Scientist: The target is a phosphotransferase enzyme family protein from an uncultured Roseobacter species.

Target sequence: MPKAPPDTRLWGYDGPLTALRGGHRNSAFRTAVGHHPALVFKSSRRSAESLLWLEPVQAAAREAGFQVPKHVRSRRGHILENGWTCEPFIDGAEFTADRMPEVARRLKRFHEASTGIEQRPGFASSLELTTVQQGGDVDLSVMPTGLLEQLRGAWAGMPDGDRGVIHGDIGTGNLILTPSGQPALIDWDEARVDLRIFDTAQVVSDPPGNDIQRGLTAWEIACCWKLEPERARSLAARHFGCDF

Starting minibinder: SVEEFIRRVLAKVQEEVPDVVSVRPLAALNMAAIENPEIEVWMPFEAVDTRGRTYGVNAALDEDGRVVVGIHPD

In silico complex, binder last:
């Protein structure tokens, strides 16, 4: 059954809602075409504190030259209402791989501008997950022990490197080419403090070395295990040999 | 038809809130979405129960052409 939209009257909207496709973990609805302001309502698994942590992070991304939608507070002043957030709809074209070098330059500035921001409430980095059980969408307590040990080994085996705030899911699907030519960067659900290679590997054409790729794949398996179980099990079989 | 869609919305709301006696659209209905389940548009309604209490309702078709609703108490 499709998931119903939230009570959008909490944000002052009582018109029709069009479902947006392309989200794998969250539902999204937009206001009617031609309605102003154009808004998107997104389901969220995050706490209000976790969402508020994004405000200085997203400000740093705007300073770096990305357009980033700012959460619209409800009429009651809340960033989160019954598991839903609201943000402006960003209109534009699909982003293409040949434009990723300009994204990479802005990403570097974002990483510099966000230096010193502490870990996101409720999140853990890949390295922290070698000792703790949960963070963000990752819940290692529900995974088979043999696989869990391999994922932690993969994260521990990643080369040491630059750490700080990352977007965590920067790819063409979360980039929009706005009419002004400014890239918009959406869907900050995986933003956290971690190795910056999680972002920079996504914006270059060359594949990362094997230890890096193994750690990136381990992260994807862990994040998908509960929410996208067929994908997670396929990746685990292909890259980690679930039978061993 | 518009009238049949509204009747189906009412019936679906009554499955969850049996005391609802009427629904009315709050905006012009999207005729393409009523006729084509691939066009997922959730249309707003107001439901009223036997005591005169109102509920916000969003209604759409699922991929099989069945009405689905979300009901928001006031």
């Amino acid at each position: 059954m499709p998931k119903a939209p939230p009570d959008t009257r909490l944000w002052g909207y009582d018109g029709p809602l069009t479902a947006l496709r392309g989200g794998h973990r969250n539902s999204a609805f937009r206001t009617a075409v031609g309605h102003h302001p154009a808004l998107v309502f997104k389901s969220s698994r995050r706490s209000a504190e976790s969402l508020l942590w994004l405000e200085p992070v997203q400000a740093a991304a705007r300073e770096a030259g990305f357009q980033v939608p700012k959460h619209v507070r409800s009429r009651r002043g809340h960033i989160l209402e019954n598991g839903w957030t609201c943000e402006p709809f960003i209109d534009g074209a699909e982003f293409t791989a040949d434009r990723m070098p300009e994204v990479a330059r802005r990403l570097k500035r974002f990483h510099e501008a966000s230096t010193g921001i502490e870990q996101r409430p409720g999140f853990a980095s890949s390295l922290e997950l070698t000792t703790v059980q949960q963070g963000g969408d990752v819940d290692l307590s529900v995974m088979p022990t043999g696989l869990l040990e391999q994922l932690r080994g993969a994260w521990a085996g990643m080369p040491d490197g630059d750490r700080g705030v990352i977007h965590g899911d920067i790819g063409t699907g979360n980039l929009i080419l706005t009419p002004s030519g400014q890239p918009a960067l959406i869907d900050w659900d995986e933003a956290r403090v971690d190795l910056r290679i999680f972002d920079t590997a996504q914006v270059v054409s060359d594949p990362p070395g094997n230890d890096i790729q193994r750690g990136l794949t381990a992260w994807e398996i862990a994040c998908c295990w509960k929410l996208e179980p067929e994908r997670a099990r396929s990746l685990a079989a292909r890259h980690f040999g679930c039978d061993f | 038809s518009v009238e049949e869609f509204i009747r189906r919305v009412l019936a679906k709301v009554q499955e969850e809130v049996p005391d609802v006696v009427s629904v009315r659209p709050l905006a012009a209905l999207n005729m393409a979405a009523i006729e084509n389940p691939e066009i997922e548009v959730w249309m707003p309604f107001e439901a009223v129960d036997t005591r005169g209490r109102t509920y916000g309702v969003n209604a759409a078709l699922d991929e099989d052409g069945r009405v689905v609703v979300g009901i928001h108490p006031d």

Colleague: Every structure and binding outcome here is a computed prediction, not a measurement.

Scientist: What do the binder mutations E40L, D62A and D74M do?

Colleague: Predicted binding is sharply reduced, so the starting design remains our template. On the binder's second strand, Glu40 shared a backbone hydrogen bond with target Ala19, whereas Leu40 lies against target Pro2. Position 62 shifts from target Pro2 to Met1, and neutral Met74 gives up Asp74's salt bridge to target Arg9. Either polar loss could matter.

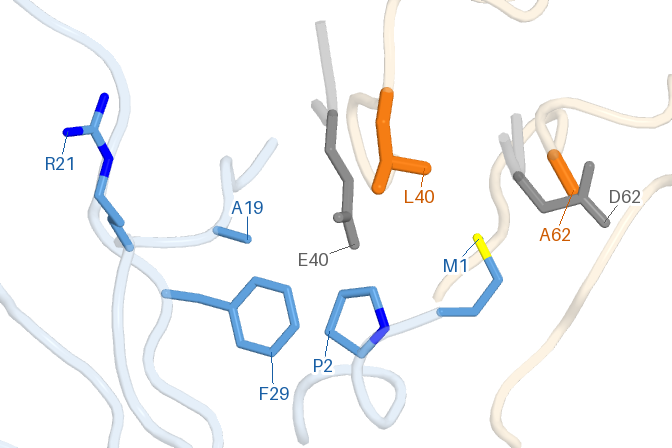
E40L and D62A near target Met1, Pro2 and Ala19, with old side chains gray, new ones orange and target residues blue. Here and below, any dashes link polar atoms that lie close in one sampled model; the text counts only contacts that most of the models share.

Scientist: How about A28P, G56F and D74A?

Colleague: This design comes out ahead in the prediction and becomes the template. On the third strand, Gly56 only grazed target Arg9, while Phe56 rests against Arg9 and Asp14. Ala74 gives up the salt bridge, and Pro28, like the alanine before it, makes no lasting contact. Binder His72 and Pro73 gain hydrogen bonds to target Pro5 and Arg9, respectively. The ring's added packing may explain the gain, though three mutations arrive together.

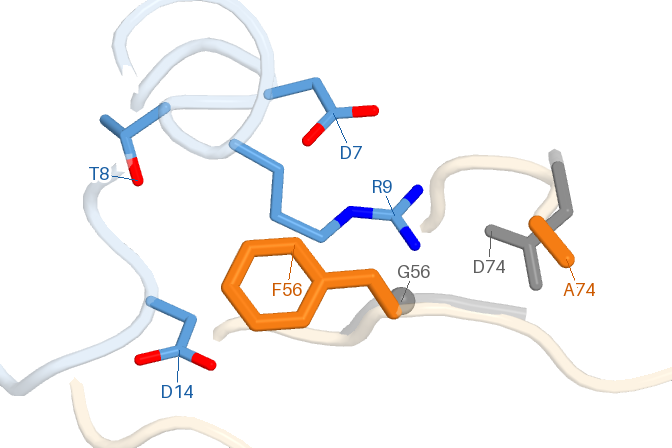
G56F and D74A beside target Arg9 and Asp14.

Scientist: And N58W, H72F and A74D?

Colleague: It falls far behind in the prediction, with no reliable placement on the target. Binder Asn58 contacted target Pro5, whose backbone hydrogen-bonded to His72 on the fourth strand. Tryptophan may be too bulky, and a phenylalanine ring cannot make that bond.

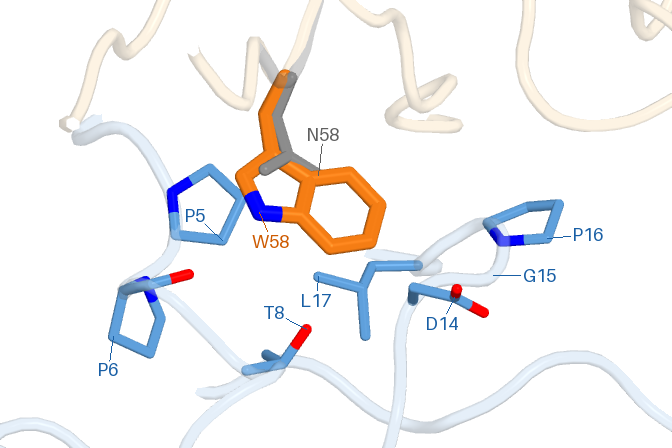
N58W overlaid on the template's pose, near target Pro5 and Pro6.

Scientist: What does A74K do alone?

Colleague: Predicted binding is essentially unchanged, and the template keeps alanine. Both residues merely brush target Arg9 from the binder's end, where lysine can presumably keep its positive charge clear.

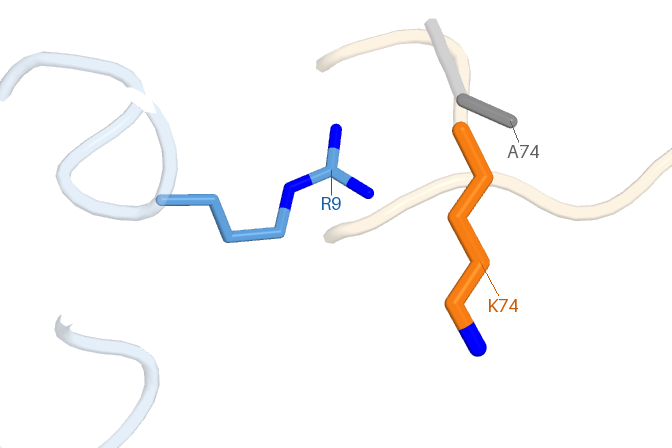
A74K beside target Arg9.

Scientist: What about V41M, N58L and P73G?

Colleague: Predicted binding is reduced, and the binder shifts. Val41 skimmed target Pro16 to Thr18, but Met41 meets target His24 to Asn26. Position 58 moves from target Pro5 to Pro6 and Phe29, and Gly73 loses Pro73's backbone hydrogen bond to target Arg9. The new packing apparently doesn't repay what is lost.

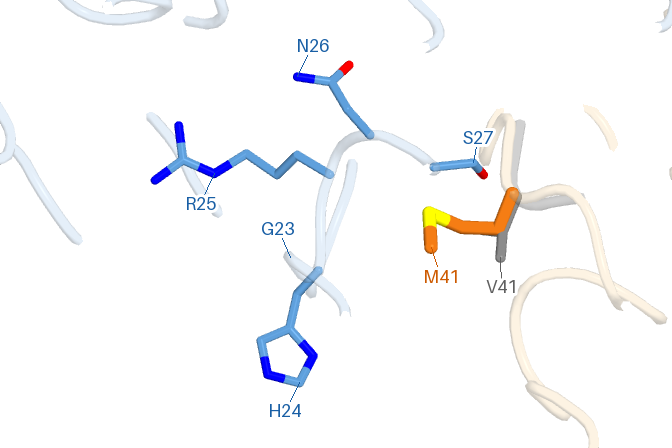
V41M near target His24, Arg25 and Asn26, with the old binder overlaid on the new pose.

Scientist: And A74P?

Colleague: The design drops far behind in the prediction and finds no convincing bound position. Ala74 had little contact with target Arg9, so lost packing doesn't explain this. Proline may constrain the backbone beside binder Pro73.

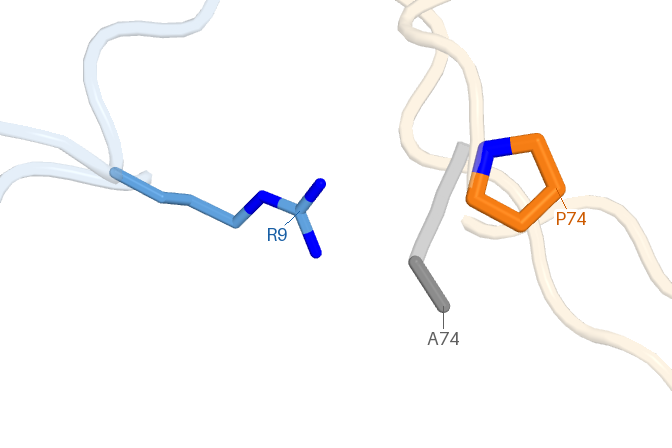
A74P overlaid on the template's pose, beside target Arg9.

Scientist: How does F56L fare?

Colleague: Predicted binding is greatly reduced, and the docking becomes uncertain. Leucine is still hydrophobic, but lacks the flat ring that lay against target Arg9 and Asp14. Aromatic faces suit arginine's planar, charged group, which may be the difference.

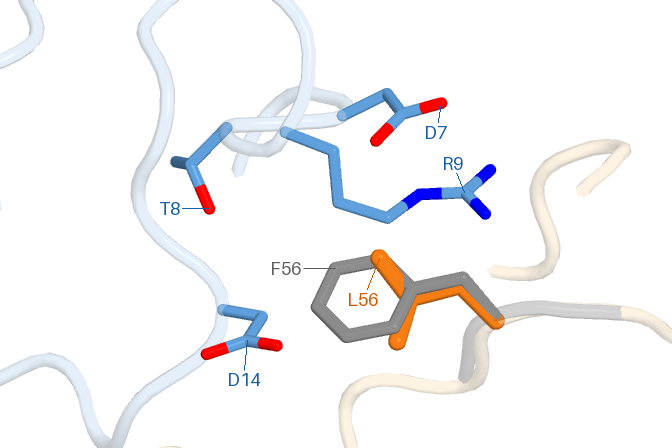
F56L overlaid on the template's pose, near target Arg9 and Asp14.

Scientist: And F56T?

Colleague: It too lands far behind in the prediction, without a dependable placement. Small, polar threonine probably cannot cover target Arg9 and Asp14 as the ring does.

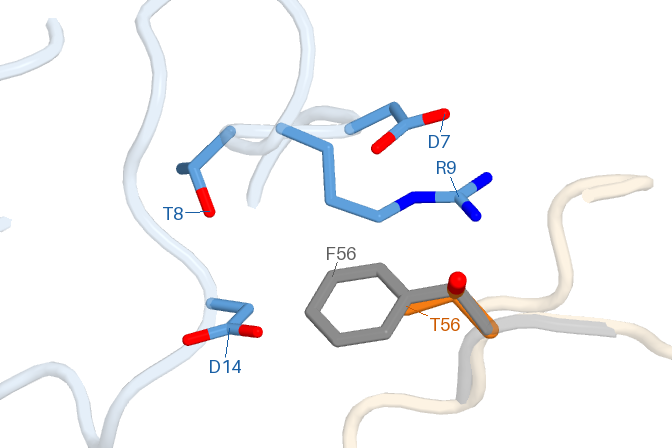
F56T overlaid on the template's pose, near target Arg9 and Asp14.

Scientist: What happens with P37K?

Colleague: Predicted binding is improved, and Lys37 joins the template. Neither residue in this binder loop touches the target consistently. Elsewhere, binder Met43 gains contact with target Pro16, while binder Asp62 leaves target Pro2. The contacts offer no direct explanation, though removing proline might let the nearby strand settle differently.

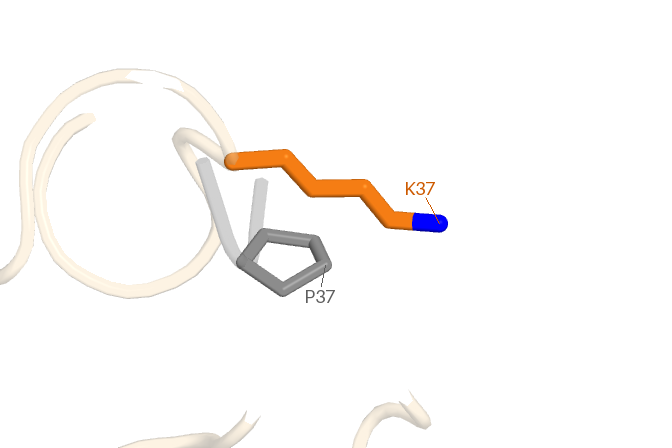
P37K, with no target residue close enough to draw.

Scientist: What about E38D, E40Q and P44L?

Colleague: There is a large reduction in predicted binding, and no trustworthy bound arrangement. Binder Glu38 and Glu40 made backbone hydrogen bonds with target Arg21 and Ala19, while Pro44 nestled against target Asp14, Gly15 and Pro16. Leucine may fit that loop poorly, but its effect isn't isolated.

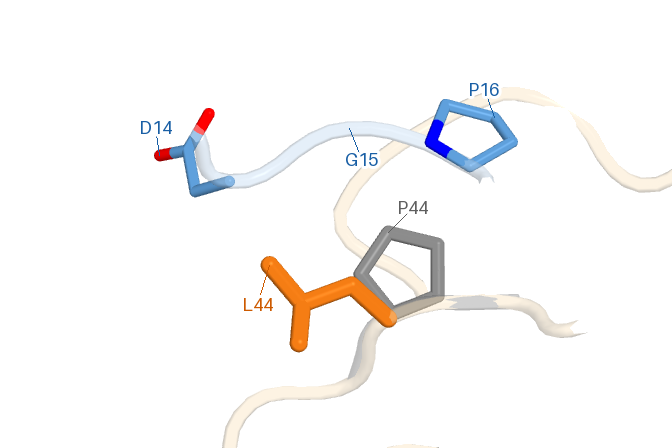
P44L overlaid on the template's pose, against target Asp14, Gly15 and Pro16.

Scientist: And A27G?

Colleague: That comes out behind in the prediction. Ala27 reached target Pro16 from a binder loop, and glycine loses that contact, suggesting the methyl group provides useful packing. Binder His72 also loses a hydrogen bond to target Asp7's backbone.

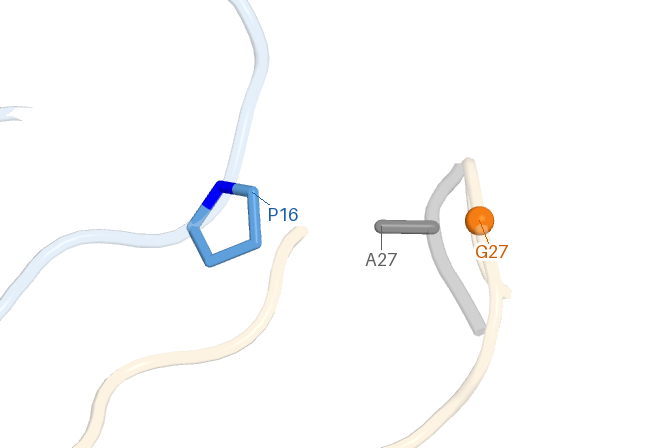
A27G beside target Pro16.

Scientist: How do E40A, F56I and N58Q fare?

Colleague: Predicted binding is strongly reduced. Ala40 keeps the backbone bond to target Ala19 but loses the packing there. Ile56 contacts target Arg9 without Asp14, and Gln58 still meets target Pro5. Binder Glu38 and Pro73 lose their hydrogen bonds, and Pro44 leaves target Asp14. This fits the other replacements of Phe56, although all three mutations may contribute.

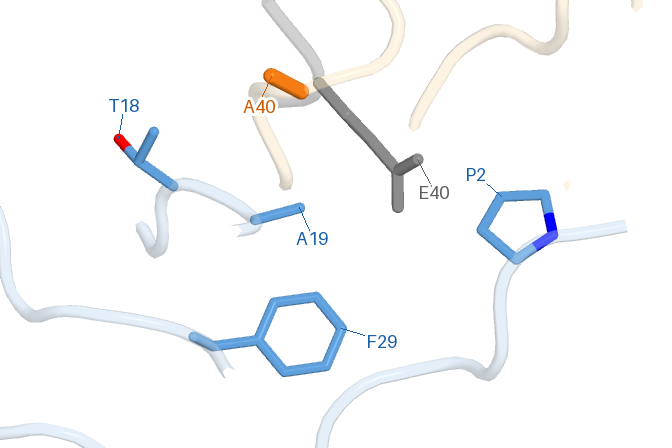
E40A near target Thr18, Ala19 and Phe29.

Scientist: What about L26F, N58D and H72I?

Colleague: The prediction puts it far behind, with no clear docking. Leu26 only skimmed target Asp14. Aspartate adds charge where Asn58 met nonpolar target Pro5, and isoleucine cannot reproduce His72's side-chain bonds to the target backbone at Pro5 and Asp7. Either could be costly.

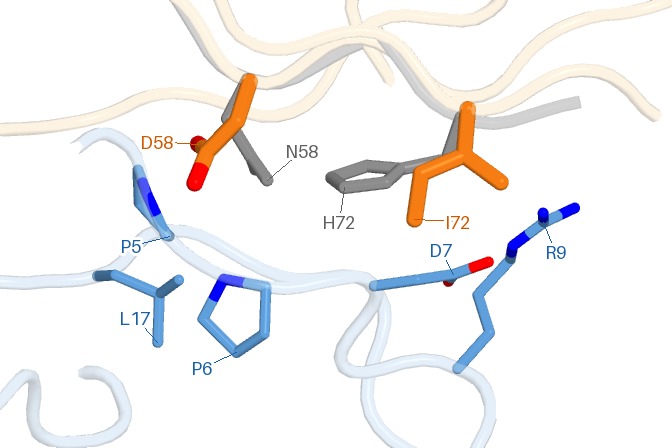
H72I and N58D overlaid on the template's pose, near target Pro5, Pro6 and Asp7.

Scientist: And A27L?

Colleague: Predicted binding is reduced. Leucine still contacts target Pro16, so no lost contact explains it. With glycine also behind, the space seems best suited to alanine's size.

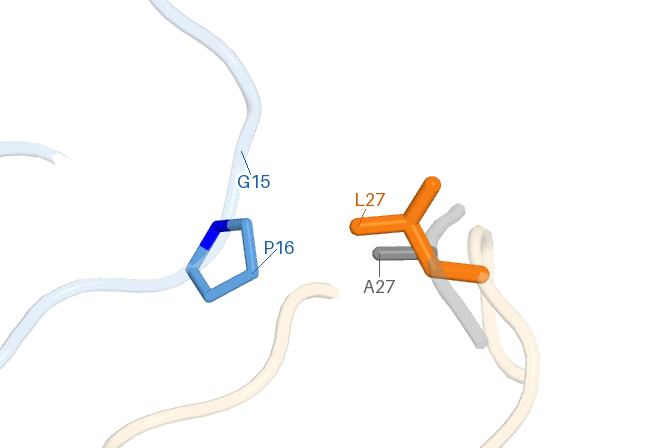
A27L beside target Gly15 and Pro16.

Scientist: What do I39A, E40R and P44K do?

Colleague: They leave the design far behind in the prediction, its placement unresolved. Ile39 had only glancing contact with target Thr18 and Arg21. Arg40 reverses the charge beside target Ala19, and Lys44 replaces the compact ring against target Asp14 to Pro16 with a long, charged chain. Any of these might unsettle the strand.

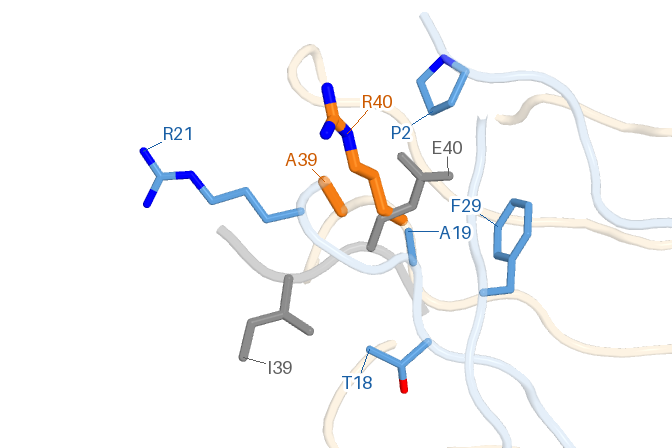
E40R and I39A overlaid on the template's pose, near target Thr18, Ala19 and Arg21.

Scientist: And N58Q, H72F and A74D?

Colleague: Predicted binding is much reduced. Gln58 keeps contact with target Pro5 and adds a hydrogen bond to target Gly15's backbone, and Asp74 restores the salt bridge to target Arg9. Phe72 retains packing against target Pro6 and Asp7 but loses histidine's hydrogen bonds. That loss may outweigh the gains, though no design changes His72 alone.

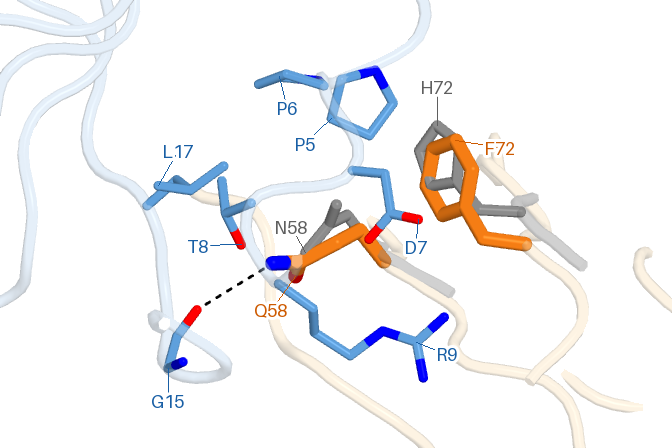
H72F and N58Q near target Pro5, Pro6, Asp7 and Gly15.

Scientist: Which design is best overall?

Colleague: The one carrying A28P, P37K, G56F and D74A, which comes out ahead of the start in the prediction and has a confidently modelled interface.

Its sequence: SVEEFIRRVLAKVQEEVPDVVSVRPLAPLNMAAIENKEIEVWMPFEAVDTRGRTYFVNAALDEDGRVVVGIHPA

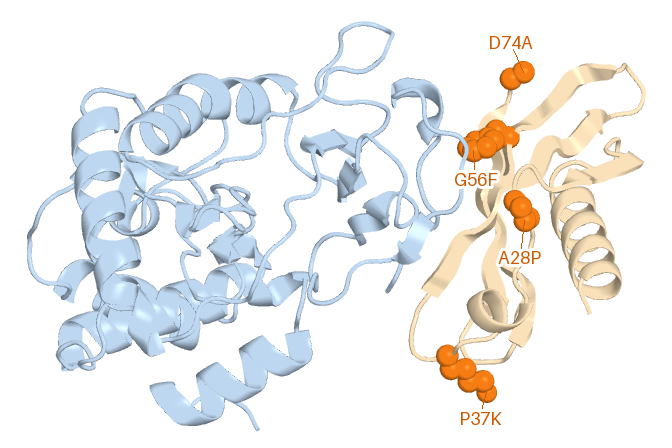
The final complex, with the target pale blue, the binder pale orange and side chains that differ from the start as orange spheres.

Scientist: So what does this target want from a binder?

Colleague: The predictions favor a strand that pairs with the target's own, with binder Glu40 and Trp42 bonding backbone to backbone with target Ala19 and Leu17. Trp42, never varied, also lays its large ring against target Ala4, Pro5 and Phe29. Around target Pro16 they favor nonpolar packing from the binder's small Ala27, alongside Met43 and Pro44.

Single mutations support aromatic Phe56 against target Arg9 and Asp14, and lysine over proline at binder position 37. Hydrogen-bonding His72, modestly sized Asn58, and Pro44 and Pro73 also look worth keeping in the binder, though that evidence comes from combined mutations.

The predictions disfavor leucine or threonine at 56, glycine or leucine at 27, and proline at 74. A salt bridge to target Arg9 appears dispensable, and does not rescue the design that regains it while losing His72.